The binder covered a patch of the PTS glucose transporter subunit IIA from Bacillota where hydrophobic side chains surround a pair of histidines, with acidic residues along the rim. The structures and binding effects described here, however believable, were all computed rather than measured.

Target sequence: MFFLKNHVEKVKIENIKSNEVYAPVEGEVIPLDEVDDAVFSEKILGDGVAVEPDKGEIYSPVKGTVSVVFPTKHVVGITTEEGANIILHIGIDTVELKGKGFDVKVEQGDKVEAGQLLMKINLPFIRKHHPATVMVILEKTDEFKVACTRDKQIRAGGRLLTLERII

Starting minibinder, 75 residues: MSKEEEFKKSLEKAKEVYIEAFGADEEAFYKLISNPKVREKFLKLFEKMYKKGIEKPSKTGADMFILGLILVLQE

Computed backbone of the complex, before any changes:
Amino acid sequence: MFFLKNHVEKVKIENIKSNEVYAPVEGEVIPLDEVDDAVFSEKILGDGVAVEPDKGEIYSPVKGTVSVVFPTKHVVGITTEEGANIILHIGIDTVELKGKGFDVKVEQGDKVEAGQLLMKINLPFIRKHHPATVMVILEKTDEFKVACTRDKQIRAGGRLLTLERII
Amino acid sequence: MSKEEEFKKSLEKAKEVYIEAFGADEEAFYKLISNPKVREKFLKLFEKMYKKGIEKPSKTGADMFILGLILVLQE
């Protein structure tokens, strides 16, 4: 008989800074140029990193407004008060799952805090079909530059990216 | 192939992924890209891909492409 621990709606993040992006999931940090998809690795939409998840709880990397949730639930966009667009893309080719394995807790227009739970994903189910790699992307790279963590492993809520407005 | 033919292929792929991801039809996709700001974003993203020699993005890459277009509508 097991008690399920750590069903938290939020992870604790101390000293939240508006220019920092926090890890939505704990796991191995993967440089974006090592992701096996040219749109990500060539940074066509934006810059960032990926995390290979150890757990299925996905937390908001920033304080902001949910700008989009795909009906297939594998993509969430969050826009910060500073105008940075932060994109979470969960998995590779996971649009094909048609929302199966994704339990989204937010909708477009919701205001979220950094570390707030966005969704729970069924990692074993997803991994039967696709890699579950989570891409964390800043879309507006002509307005913001990105410094990525050098950590190889990160906890949920650890500092993942630092943003600086280019102007 | 010509740049125009590659553009048409990119547009067709974006349409296919948009329909798959959103459960939409062709009319909804063409309404999306009829917006001048969306078309400008599409061209900008296509130019980046073309410059990099990316001919066949994955479905994952294509849905991020579609995301970029949708985000323009919120500006």

Residues are numbered along each chain. The binder's fourth helix lay across the patch, flanked by its first and third. Each candidate was made from, and compared with, the current lead, initially the starting design.

## Candidate 1

The mutations p.Lys48Val/p.Ile54Leu replaced a lysine that touched target Ile44 and hydrogen-bonded to its backbone, and an isoleucine resting against target Ala38, Glu42 and Ile44.

The pair was predicted to weaken binding and was dropped. Leu54 kept all three neighbors, but Val48 only grazed Ile44. The lost hydrogen bond may have mattered, though neither mutation was tested alone.

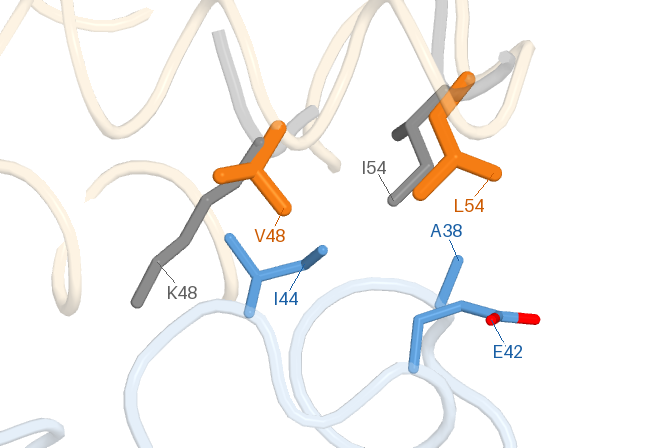
Binder mutations p.Lys48Val/p.Ile54Leu near Ala38, Glu42 and Ile44, with old side chains gray, new ones orange and target residues blue. Dashes in these pictures mark polar contacts in a single prediction; a bond that most other predictions lack is treated as absent in the text.

## Candidate 2

In p.Leu45Arg/p.Thr60Lys, the leucine had only brushed target Ile44 and Leu45. The threonine had touched target Phe40 and His89 and made several hydrogen bonds to Asp93.

A large predicted loss ruled this candidate out. Arg45 formed a salt bridge with target Glu139, and Lys60 one with Asp93, but the threonine's hydrogen bonds disappeared. Complementary charges probably could not replace that close polar fit.

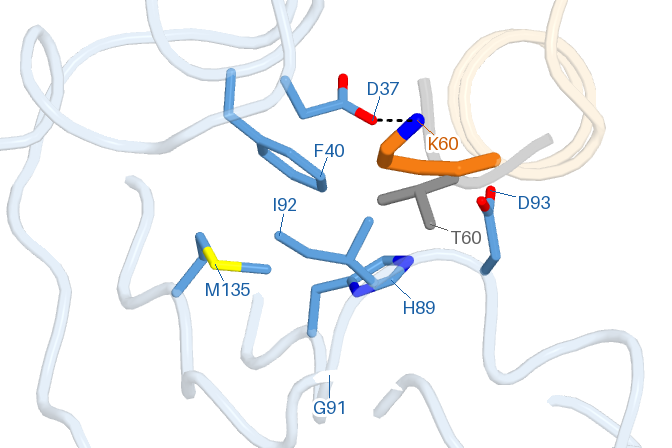
Binder p.Thr60Lys beside target Asp37, Phe40, His89 and Asp93.

## Candidate 3

Next, p.Phe22Ile/p.Leu67Lys changed a ring lying against target Phe70 and Pro71, and a leucine nestled among target Val68, Phe70, Val75 and Ile87.

This candidate was predicted to bind much worse and was discarded. Ile22 retained only Pro71, and Lys67 only Val75. Placing a charge among hydrophobic groups was likely costly, and losing the ring may have contributed.

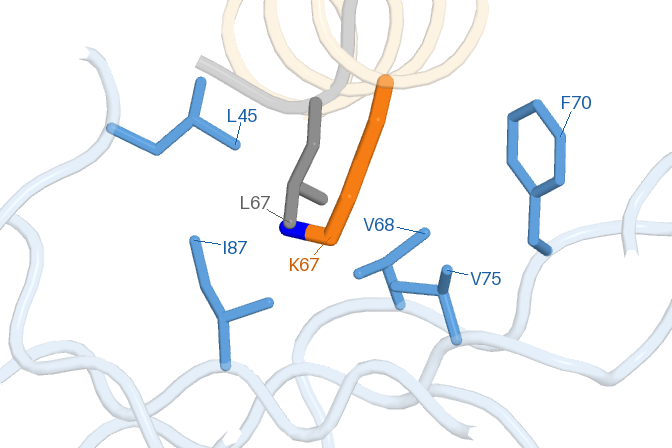
Binder p.Leu67Lys among target Val68, Phe70, Val75 and Ile87.

## Candidate 4

The pair p.Leu45Glu/p.Gly68Trp altered two binder residues with only faint contacts, both near target Leu45.

The mutations were predicted to weaken binding sharply, so the current lead stood. Trp68 reached target Ile44, Leu45 and Glu139, while Glu45 hardly touched the target and binder Lys48 lost its hydrogen bond. The large ring may have crowded the interface, or the acid may have suited its hydrophobic surroundings poorly.

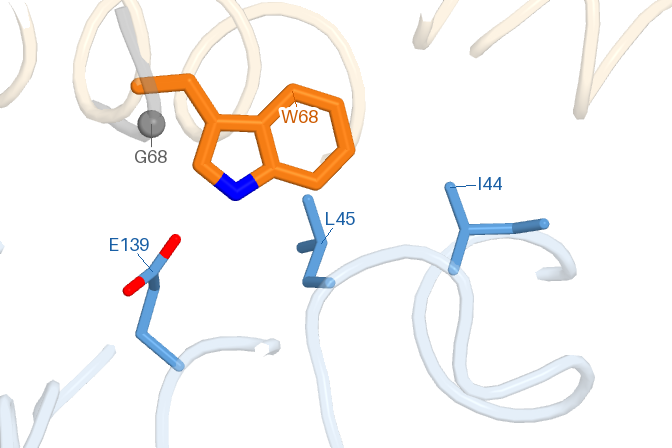
Binder p.Gly68Trp near target Ile44, Leu45 and Glu139.

## Candidate 5

With p.Ala21Met/p.Glu75Gln, the changes fell on an alanine touching target Phe70 and the terminal glutamate, which grazed target Lys140.

Predicted binding was essentially unchanged, and neither mutation was kept. Met21 added target Pro71, but binder Phe22 lost Phe70, and Gln75 remained peripheral. The longer side chain seemed to trade one contact for another.

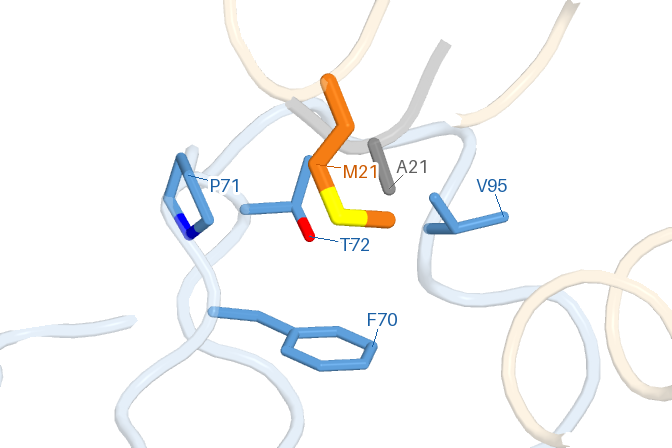
Binder p.Ala21Met beside target Phe70, Pro71, Thr72 and Val95.

## Candidate 6

The single mutation p.Met64Leu replaced a methionine in contact with target Phe40, Leu45, Ile87 and His89.

It was predicted to strengthen binding, and this candidate became the current lead. Leu64 kept Phe40 and Leu45, gave up the other two and gained Val39. A branched, less flexible side chain may have fitted this hydrophobic spot better despite its shorter reach.

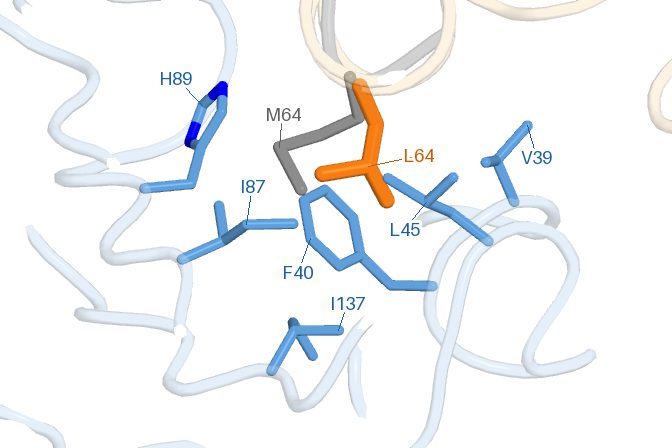
Binder p.Met64Leu among target Val39, Phe40, Leu45, Ile87 and His89.

## Candidate 7

In the current lead, the threonine changed by p.Thr60Val touched target Asp37, Phe40 and Ile92 and hydrogen-bonded to Asp93.

The result was a large predicted loss, and the valine was rejected. Val60 touched only target Val39, while binder Ala21 and Phe22 left Phe70. Valine resembles threonine in shape but lacks its hydroxyl, suggesting that this group anchored the helix at Asp93.

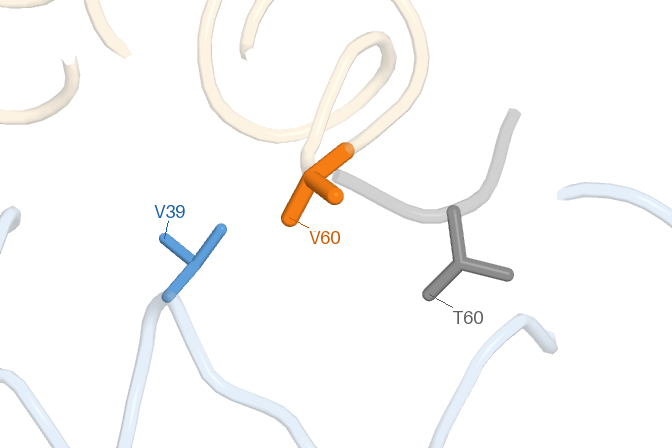
Binder p.Thr60Val near target Val39, with the old binder overlaid on the new pose.

## Candidate 8

At the binder's end, p.Gln74Glu/p.Glu75Tyr replaced a glutamine hydrogen-bonded to the backbone of target Ser67, and the glutamate near target Lys140.

The design was predicted to bind far worse and went no further. Neither new residue held a steady contact. Glutamate cannot donate a hydrogen bond as glutamine's amide does, a plausible cause, although the tyrosine's share was unknown.

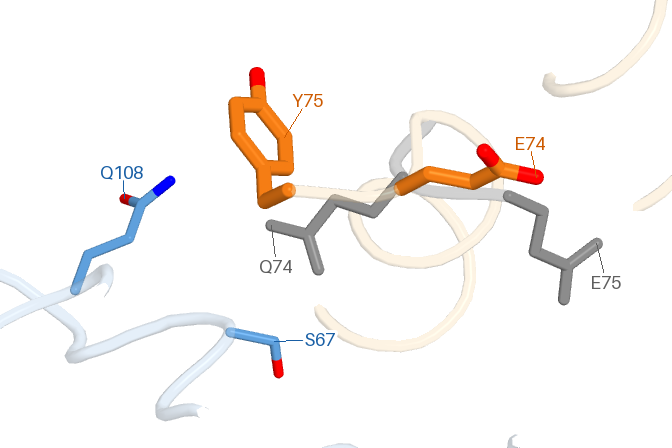
Binder p.Gln74Glu/p.Glu75Tyr near target Ser67 and Gln108, with the old binder superimposed on the new pose.

## Candidate 9

The mutations p.Leu45Pro/p.Ile54Val removed a leucine that now rested on target Ile44 and Leu45, and the isoleucine touching Ala38, Glu42 and Ile44.

A steep predicted loss left the current lead in place. The binder shifted, Pro45 only skimmed Ile44, and Val54 kept just Ala38. Proline may have distorted the third helix, while valine offered less hydrophobic surface.

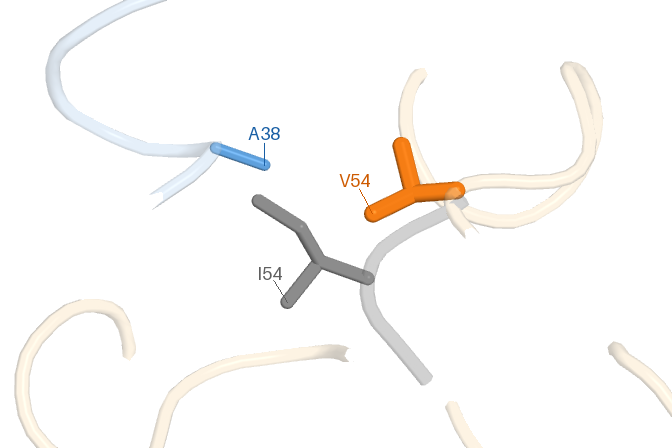
Binder p.Ile54Val near target Ala38, with the old binder overlaid on the new pose.

## Candidate 10

The combination p.Thr60Ser/p.Leu64Met shortened the threonine bonded to target Asp93 and restored methionine where leucine touched target Val39, Phe40 and Leu45.

Predicted binding stayed about level, and the pair was not adopted. Ser60 kept Phe40 and some hydrogen bonds to Asp93, while Met64 regained Ile87 and His89. Serine's hydroxyl probably explained why it was tolerated, and any benefit may have been offset by undoing the leucine.

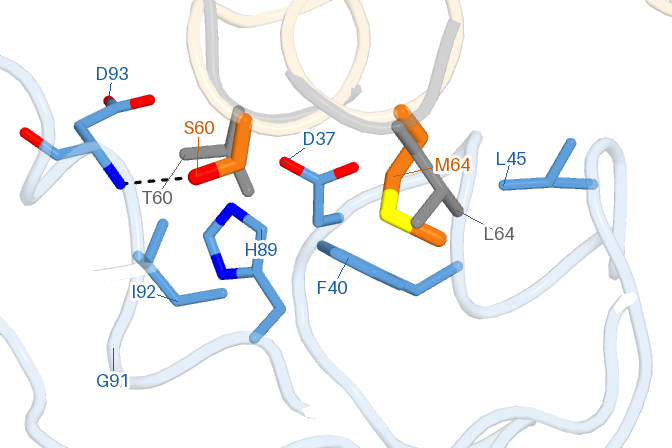
Binder p.Thr60Ser/p.Leu64Met near target Phe40, Leu45, His89 and Asp93.

## Candidate 11

On its own, p.Ile66Glu put an acid where isoleucine had leaned against target Phe70.

This was predicted to weaken binding greatly and was set aside. Glu66 made no lasting contact, and binder Ala21 and Phe22 also lost Phe70. The isoleucine probably supported a hydrophobic cluster around that ring, which a charge disrupted.

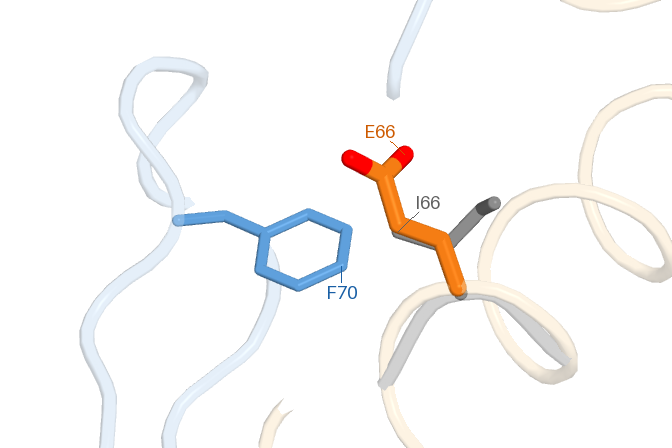
Binder p.Ile66Glu beside target Phe70.

## Candidate 12

In p.Lys56Glu/p.Thr60Ser, a loop lysine with no steady target contact changed along with the threonine at target Asp93.

A predicted gain made this the current lead, with both mutations carried forward alongside Leu64. Ser60 again touched Phe40 and bonded to Asp93, and the backbone of binder Lys59 added a hydrogen bond to that aspartate. Glu56 stayed clear of the target, so contacts could not explain any part it played. The smaller serine may have let the helix settle, but it was never tested alone.

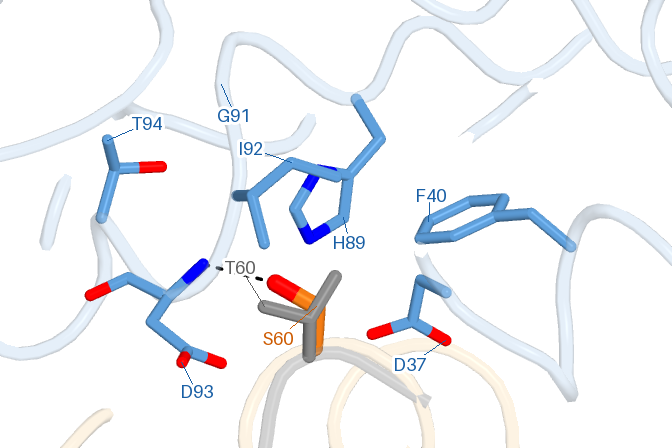
Binder p.Thr60Ser near target Asp37, Phe40, His89 and Asp93.

## Candidate 13

The pair p.Lys52Arg/p.Leu67Met changed a lysine salt-bridged to target Glu42 and the leucine among target Val68, Phe70, Val75 and Ile87.

This candidate was predicted to bind better and took over as the current lead. Arg52 kept the salt bridge and added a hydrogen bond to the Glu42 backbone. Met67 preserved all four neighbors, unlike the earlier lysine, and binder Glu20 gained a salt bridge with target Lys98. Arginine's extra donors or methionine's adaptable hydrophobic chain could have been responsible.

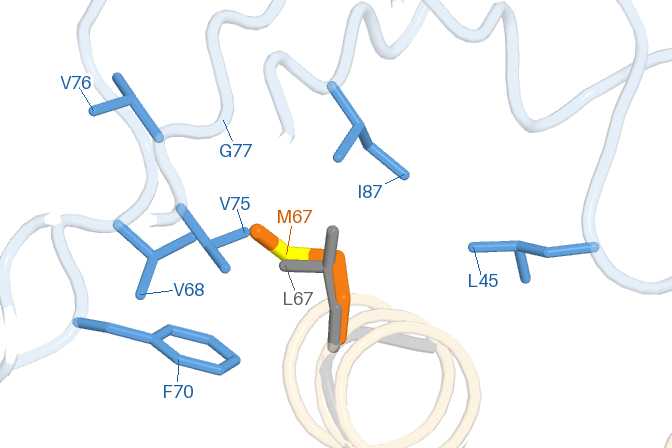
Binder p.Leu67Met among target Val68, Phe70, Val75 and Ile87.

## Candidate 14

The mutation p.Glu20Ala trimmed the glutamate that touched target Val95 and paired with Lys98.

No appreciable change in binding was predicted, so the glutamate stayed. Ala20 lost the salt bridge and only brushed target Thr72 and Val95. That charge pair at the rim apparently contributed little, perhaps because water competed for it.

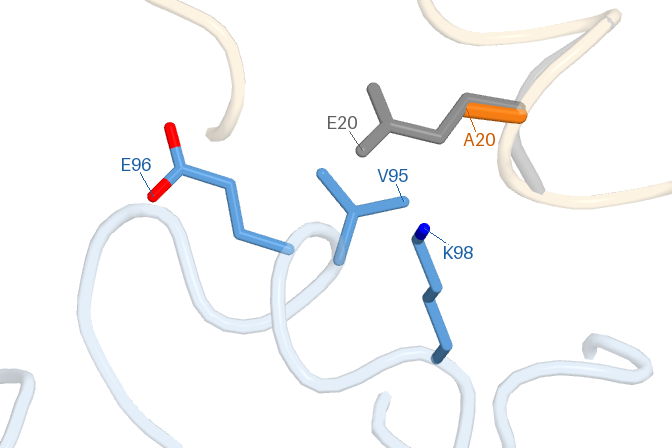
Binder p.Glu20Ala near target Val95, Glu96 and Lys98.

## Candidate 15

In p.Ile33Met/p.Gly68Gln, the isoleucine had no steady target contact, and the glycine lay just within reach of target Leu45.

The predicted loss was large, and both mutations were dropped. Gln68 touched target Leu45 and hydrogen-bonded to Glu139, but binder Ser60 lost a bond to Asp93. As with tryptophan, added bulk may have displaced the helix, although Met33, still away from the target, could have disturbed the binder's fold.

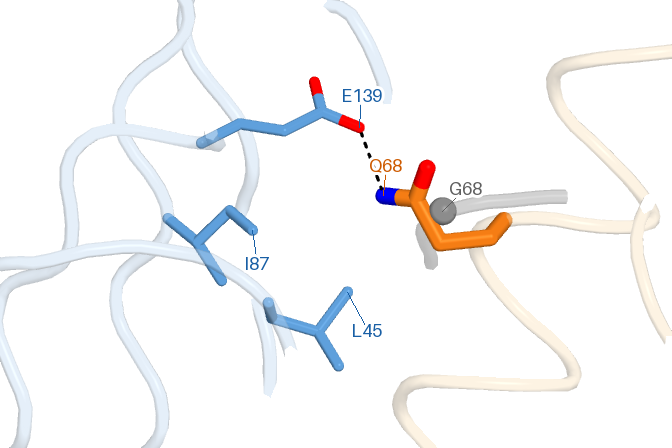
Binder p.Gly68Gln near target Leu45, Ile87 and Glu139.

## What the target wanted

Candidate 13 was the best overall. It carried p.Lys52Arg/p.Lys56Glu/p.Thr60Ser/p.Met64Leu/p.Leu67Met and was predicted to bind far better than the start, with a confidently modelled interface.

Final sequence: MSKEEEFKKSLEKAKEVYIEAFGADEEAFYKLISNPKVREKFLKLFEKMYKRGIEEPSKSGADLFIMGLILVLQE

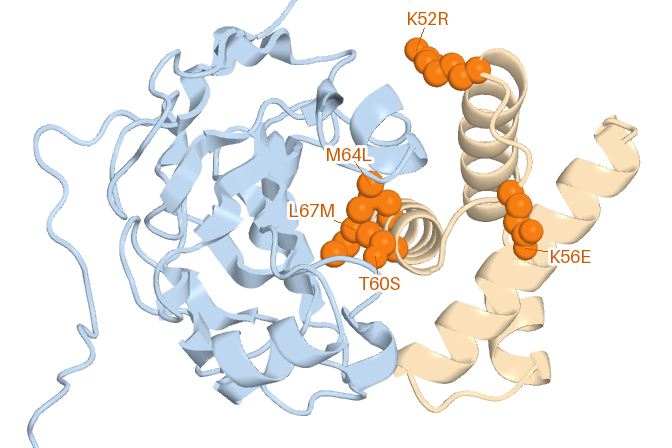
The final complex, with the target pale blue, the binder pale orange and side chains that differ from the start as orange spheres.

The predictions favored a hydrophobic face on the binder's fourth helix: leucine at 64 against target Val39, Phe40 and Leu45, isoleucine at 66 against Phe70, and methionine or leucine at 67 among Val68, Phe70, Val75 and Ile87. They also favored a small hydroxyl-bearing residue at binder position 60, facing target Asp93. Binder Asp63 bonded to target His74 and His89 in both the starting and final designs, but was never varied.

At the edges, paired mutations gave more tentative support to binder Phe22, Leu45 and Ile54 for packing, Lys48 beside target Ile44, a basic residue at 52 for target Glu42, and Gln74 for the backbone of target Ser67. Binder position 20 tolerated losing its charge.

The predictions argued against removing the hydroxyl at binder position 60 or putting an acid at 66. Less certainly, they disfavored a charge at 67, charge or proline at 45, and bulky replacements for Gly68, even when these made new contacts.